The target is Spore-associated protein A from an unclassified Streptomyces.

Target sequence: MTISPVAHAGGYGCAGNLIDQHRAVAYPGQVLYGYFYLYYDPATGRNCGVMVSNTDGGSGVSKPMVAGIYVCNTPPGTLCNSASTWDEDAGNYKTFAGPVSVNAAGKCISVGGSIEYAGRKAIVDTDSYHCG

Starting binder: KKVRAKFKYGEVEKESPEKMIKWLEEQIKIVEDILEKNPDASQELKDFLEELLENYYEVRLDYKKEAIRRNNQ

All structures and binding effects here are predicted by computation, not measured in a laboratory.

Problem: Take the binder changes E50I+E54I+K65E, all on helix 2. E50 hydrogen-bonds to target G29 and Q30, E54 to the target's K121 backbone, and both rest on target Y27; K65 only grazes the surface. Would you expect this variant to destabilise the complex?

Solution: Yes, likely by a large margin, so the starting design remains the current lead. No reliable bound arrangement emerges. Isoleucine side chains cannot hydrogen-bond, a plausible cause, though no single change can be blamed.

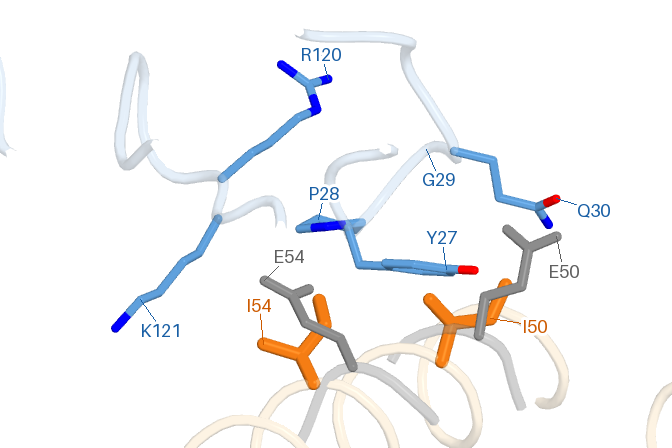
E50I+E54I near target Y27, G29, Q30 and K121, with old side chains gray, new ones orange and target residues blue. Only one of the repeated predictions is pictured each time, with dashes for its possible hydrogen bonds; the text follows the consensus of the predictions, so the two can differ.

Problem: Binder L61, on helix 2, lies against target I123 and D125. Should L61W be considered a downgrade?

Solution: No, it is a predicted upgrade and becomes the current lead. Tryptophan keeps those partners and reaches target Y70, G112 and G113. Glycines have no side chain, so they probably leave room for a broad ring.

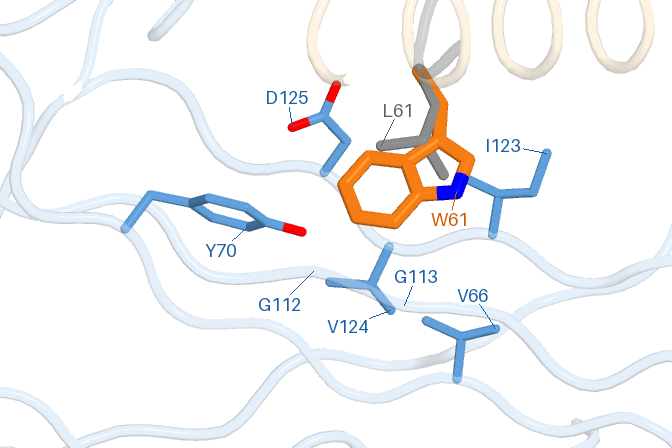
L61W near target Y70, G112, G113, I123 and D125.

Problem: A turn away, binder Y57 just brushes target I123. Does Y57D strengthen the binder's hold?

Solution: No, predicted binding weakens. Aspartate also only brushes I123, while binder W61 trades target Y70 and G112 for V66 and S114. In this setting, tyrosine may help seat its neighbour.

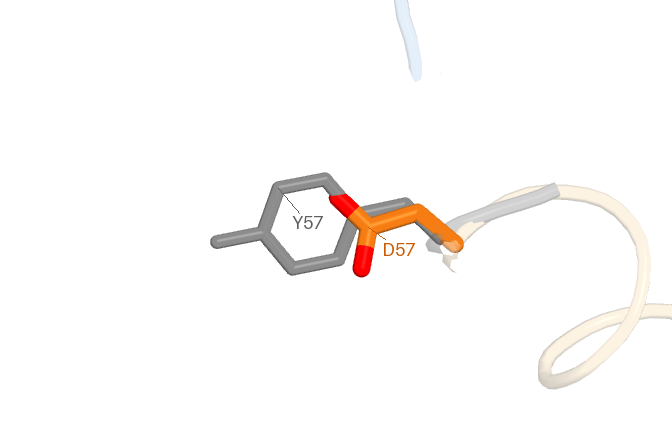
Y57D, with no target residue close enough to draw.

Problem: Binder R60 leans on target L79 and forms salt bridges with D125 and D127. How does R60Q stack up against the current lead?

Solution: Behind it in predicted binding. Glutamine merely skims D125, suggesting that this acidic patch favors arginine's reach and positive charge.

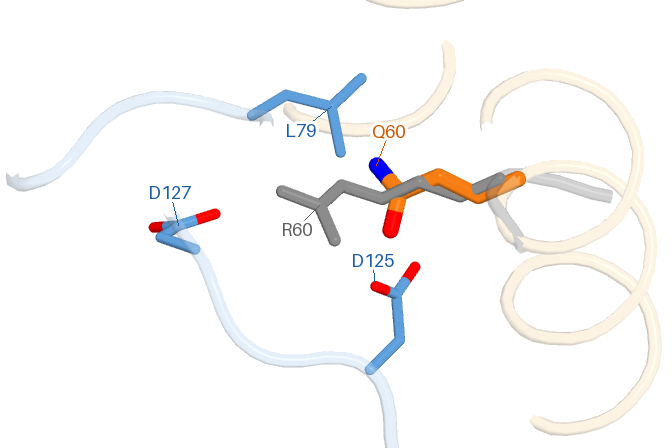
R60Q near target L79, D125 and D127.

Problem: Binder W61 covers target Y70, G112, G113, I123 and D125. Would you expect W61F to destabilise the complex?

Solution: No, stability likely stays about the same, and W61 is retained. Phenylalanine keeps all but Y70, so a smaller ring seems sufficient. Binder R60 loses its salt bridges, perhaps offset by new packing on target K121 and I123.

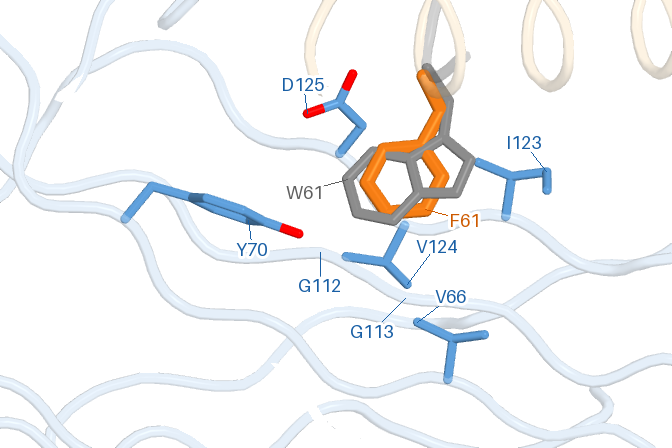
W61F near target Y70, G112, G113 and I123.

Problem: Binder E51 touches P28 in a target loop. Is E51D a downgrade?

Solution: No, it is predicted to be a lateral move and is not kept. The shorter aspartate makes no lasting contact, so that touch probably contributes little.

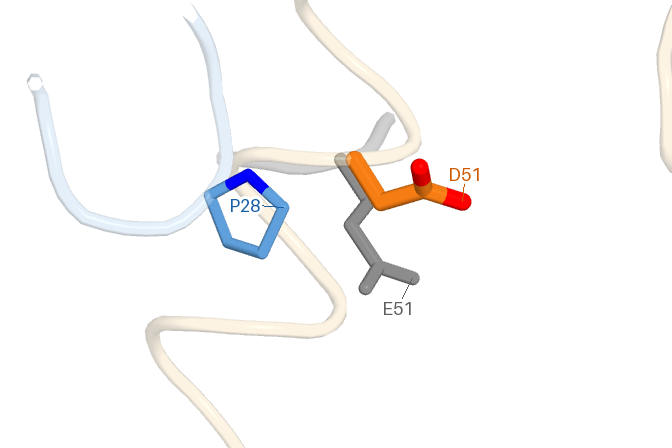
E51D near target P28.

Problem: Binder E50 sits against target Y27, P28 and Q30, hydrogen-bonding to Q30 and the G29 backbone. Does E50M tighten the hold?

Solution: No, modelled binding gets weaker. Methionine still meets Y27 and Q30 but loses the hydrogen bonds, and binder D47 leaves target P28. Packing alone apparently cannot replace a polar tip here.

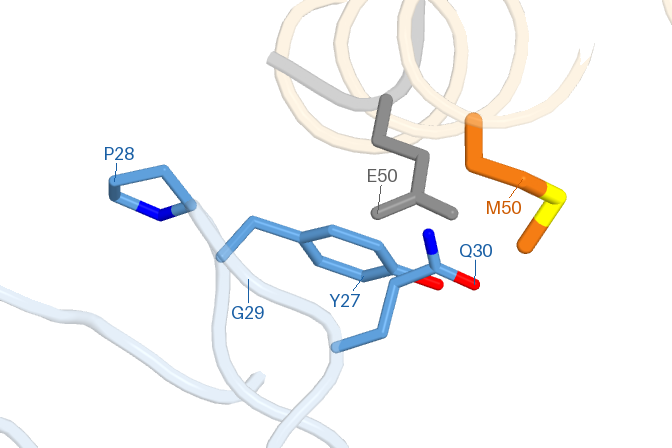
E50M near target Y27, P28, G29 and Q30.

Problem: Binder E54 rests on target Y27. How does E54Q compare with the current lead?

Solution: Ahead in predicted binding, so it is carried forward. Glutamine exchanges that packing for a hydrogen bond to the target's K121 backbone. An amide can both donate and accept such bonds, which may outweigh the salt bridges lost from binder E58 to target K121 and binder R60 to target D127.

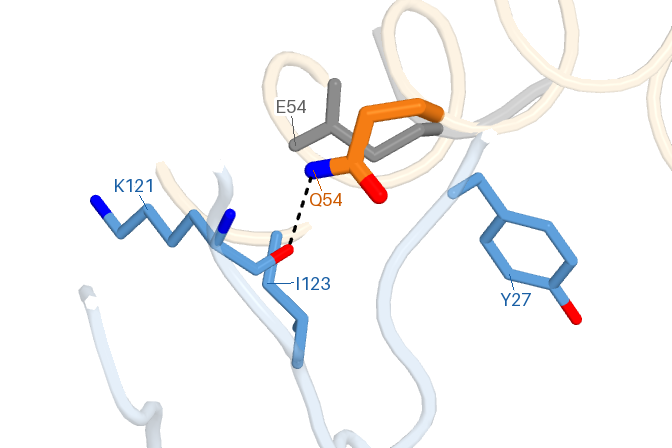
E54Q near target Y27, K121 and I123.

Problem: Binder G10, in strand 2, and E36, in helix 1, have no regular target partner. Would you expect G10F+E36K to destabilise the complex?

Solution: No, stability is likely much the same, and the pair is dropped. Neither new residue engages the target, and binder E51 loses its seemingly dispensable contact with target P28.

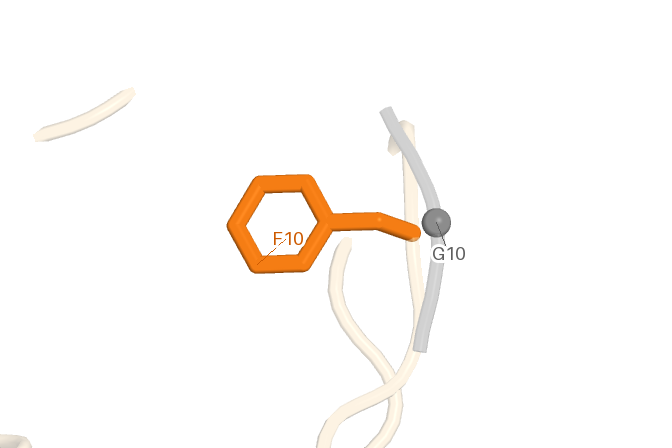
G10F, with no target residue close enough to draw.

Problem: Binder Q54 hydrogen-bonds to the target's K121 backbone. Should Q54Y count as a downgrade?

Solution: Yes, a predicted downgrade. Tyrosine keeps the bond and adds packing on target Y27 and I123, but binder E50 loses its bond to target G29 and some packing. The bulky ring may gain contacts at its neighbour's expense.

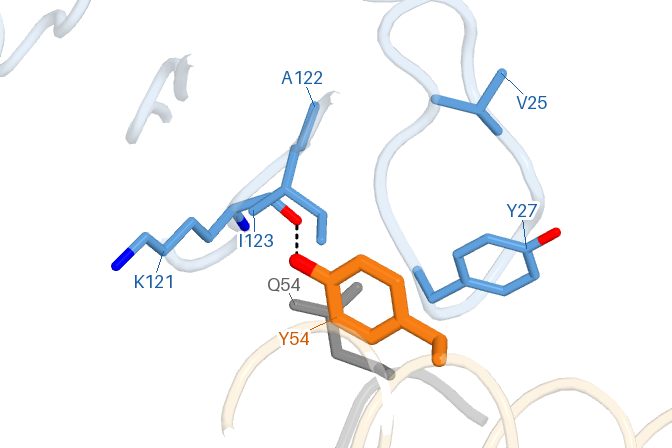
Q54Y near target Y27, K121 and I123.

Problem: With Q54 in place, binder Y57 lies against target Y27. Does Y57D strengthen the hold in this setting?

Solution: No, predicted binding is far weaker. Aspartate only grazes target I123, and binder E50 stops packing against target Q30. Removing the ring probably leaves Y27 less covered, with little in return.

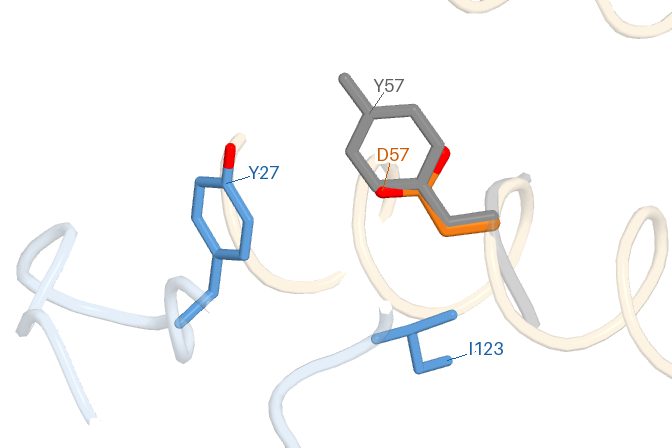
Y57D near target Y27 and I123.

Problem: Y57E replaces the same ring beside target Y27 with a longer acid. How does it stack up against the current lead?

Solution: Behind it, as computed. Glutamate finds no lasting partner, and binder E50 loses target P28 and G29. Salt bridges gained elsewhere apparently cannot make up for these losses.

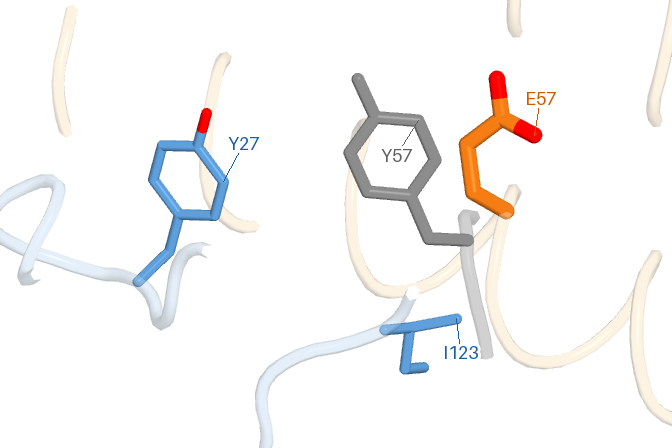
Y57E near target Y27 and I123.

Problem: Binder K14, in strand 2, makes no sustained target contact. Would you expect K14Q to destabilise the complex?

Solution: No, stability likely holds level, and K14 stays. Glutamine also sits out of contact. Binder N71 gains a hydrogen bond to the target's N81 backbone without evident benefit.

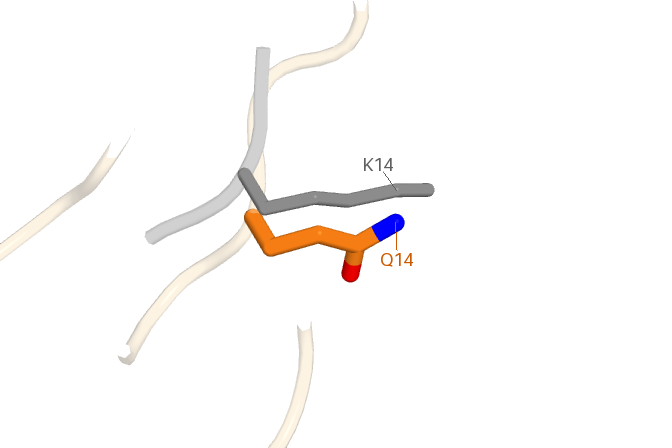
K14Q, with no target residue close enough to draw.

Problem: Binder A5, in strand 1, and D40, in a loop, lie outside the interface, while A67 on helix 2 touches target N81. Is A5V+D40N+A67S a downgrade?

Solution: No, it is a predicted upgrade, and all three changes are kept. Serine still touches N81, the other two remain out of contact, and binder K64 regains packing on target D125. These small differences neither explain the gain nor single out a change.

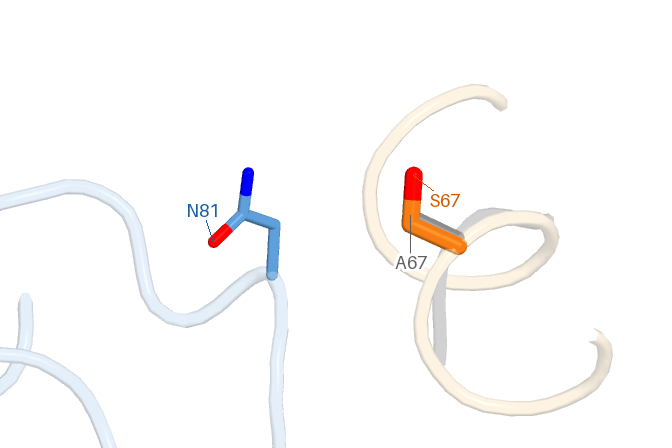
A67S near target N81.

Problem: Binder R69 forms a salt bridge with target E88. Does R69K strengthen the hold?

Solution: No, predicted binding stays roughly where it was, and R69 remains. Lysine loses the bridge, suggesting that this pairing near the helix end matters little.

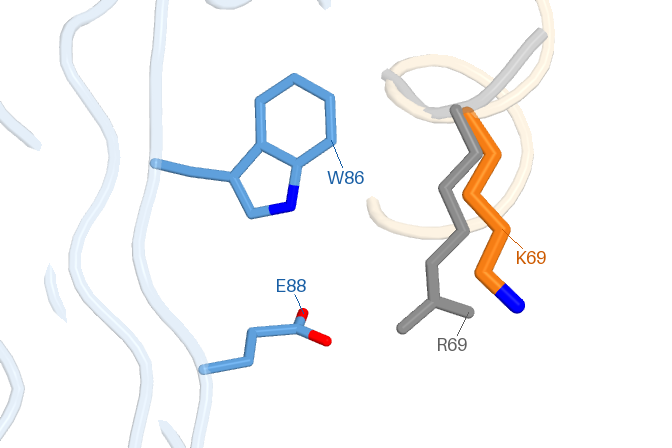
R69K near target W86 and E88.

Problem: Binder E25, on helix 1, sits near the like-charged target D127. On helix 2, E58 touches target I123, and Y63 meets target L79 and N81. How does E25R+E58R+Y63M compare with the current lead?

Solution: Behind it in modelled binding. R25 bridges to D127, but R58 scarcely reaches I123, M63 loses N81, and binder Q54 loses its bond to target K121. The losses may outweigh the charge repair, though the changes cannot be judged separately.

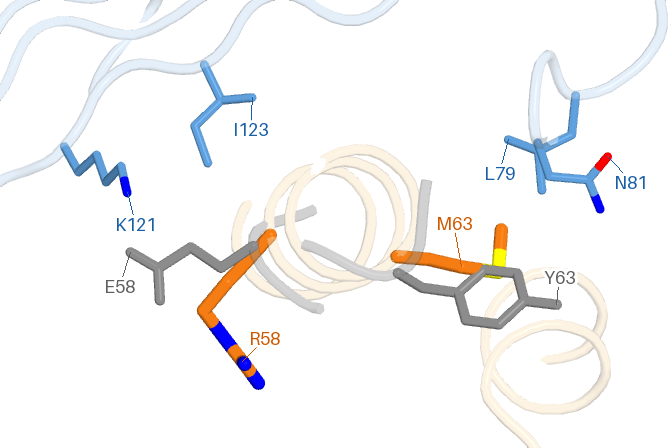
E58R+Y63M near target L79, N81, K121 and I123.

Problem: Binder L53 and Y57, a helical turn apart, both press on target Y27. Would you expect L53I+Y57D to destabilise the complex?

Solution: No, the complex is likely stabilised, and this variant becomes the current lead. I53 keeps Y27, and D57 now settles against target I123. Binder Q54 also gains Y27, while binder Y63 hydrogen-bonds to target N81. Since Y57D alone hurts earlier leads, branched isoleucine may adjust the fit to accommodate aspartate, but L53I is never tested alone.

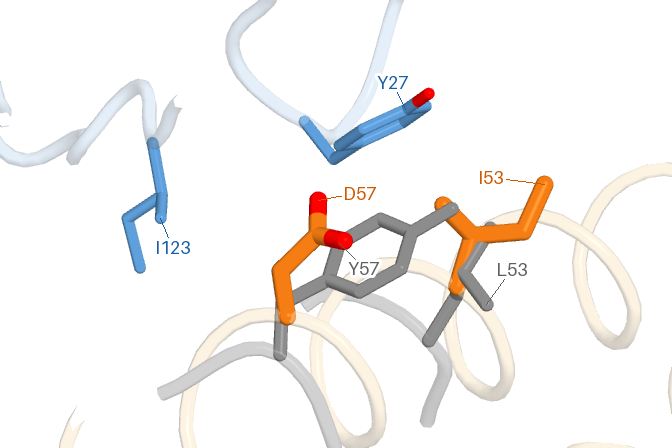
L53I+Y57D near target Y27 and I123.

Problem: Binder E58 lies against target I123. Should E58D be considered a downgrade?

Solution: No, the prediction is essentially a lateral move, and E58 stays. Aspartate only skims target K121 and I123, and binder Y63 loses its hydrogen bond, so neither interaction seems decisive.

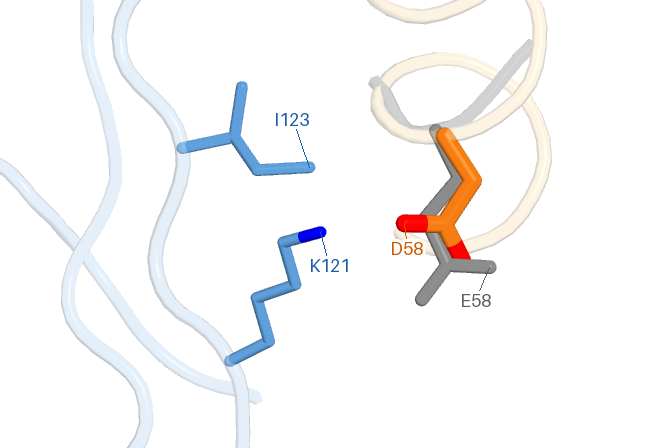
E58D near target K121 and I123.

Problem: Binder N72, at the end of helix 2, touches target W86. Does N72W strengthen the hold?

Solution: No, computed binding is about level, and N72 stays. Tryptophan meets the same W86 and gains no new partner, so its bulk appears to go unused.

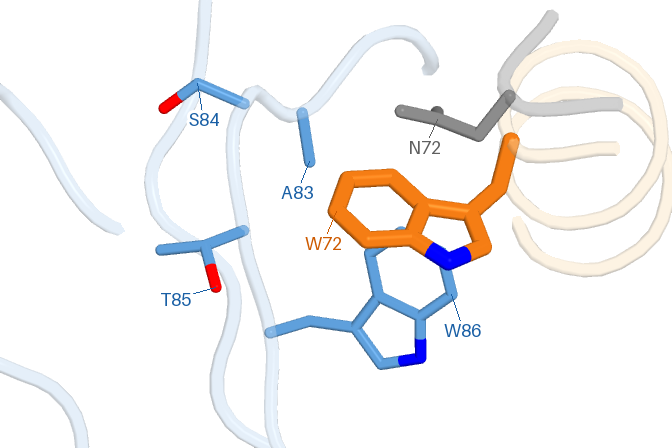
N72W near target A83, S84, T85 and W86.

The best design overall carries A5V+D40N+L53I+E54Q+Y57D+L61W+A67S. It is predicted to bind far better than the start, with a confidently modelled interface.

Final binder: KKVRVKFKYGEVEKESPEKMIKWLEEQIKIVEDILEKNPNASQELKDFLEELIQNYDEVRWDYKKESIRRNNQ

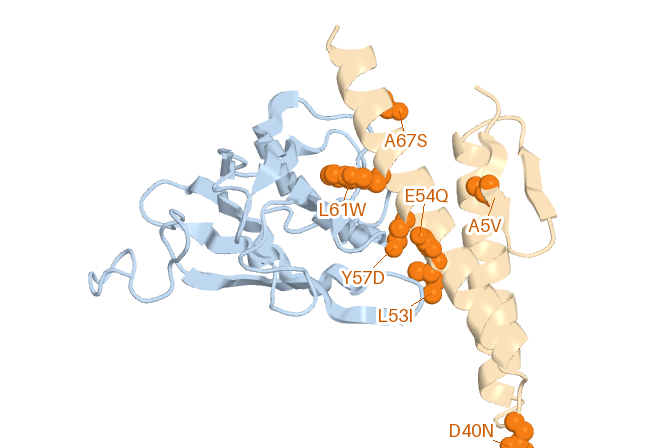
The final complex, with the target pale blue, the binder pale orange and side chains that differ from the start as orange spheres.

What, then, does this target want? The predictions favor an interface carried by binder helix 2, with an aromatic ring at 61 over target G112 and G113. They favor hydrogen-bonding glutamate at 50 for target G29 and Q30, glutamine at 54, and arginine at 60 facing target D125 and D127. A hydrophobic residue at 53 covers target Y27. Binder K64 pairs with target D125, and binder I68 nestles against target Y70 and W86, though neither position is varied.

The predictions argue against hydrophobic replacements at binder position 50, a bulky ring at 54 and neutral glutamine at 60. An acid at 57 is favored only in the variant that also carries I53; otherwise tyrosine fares better. The single changes tried at 51, 58, 69 and 72 make little difference.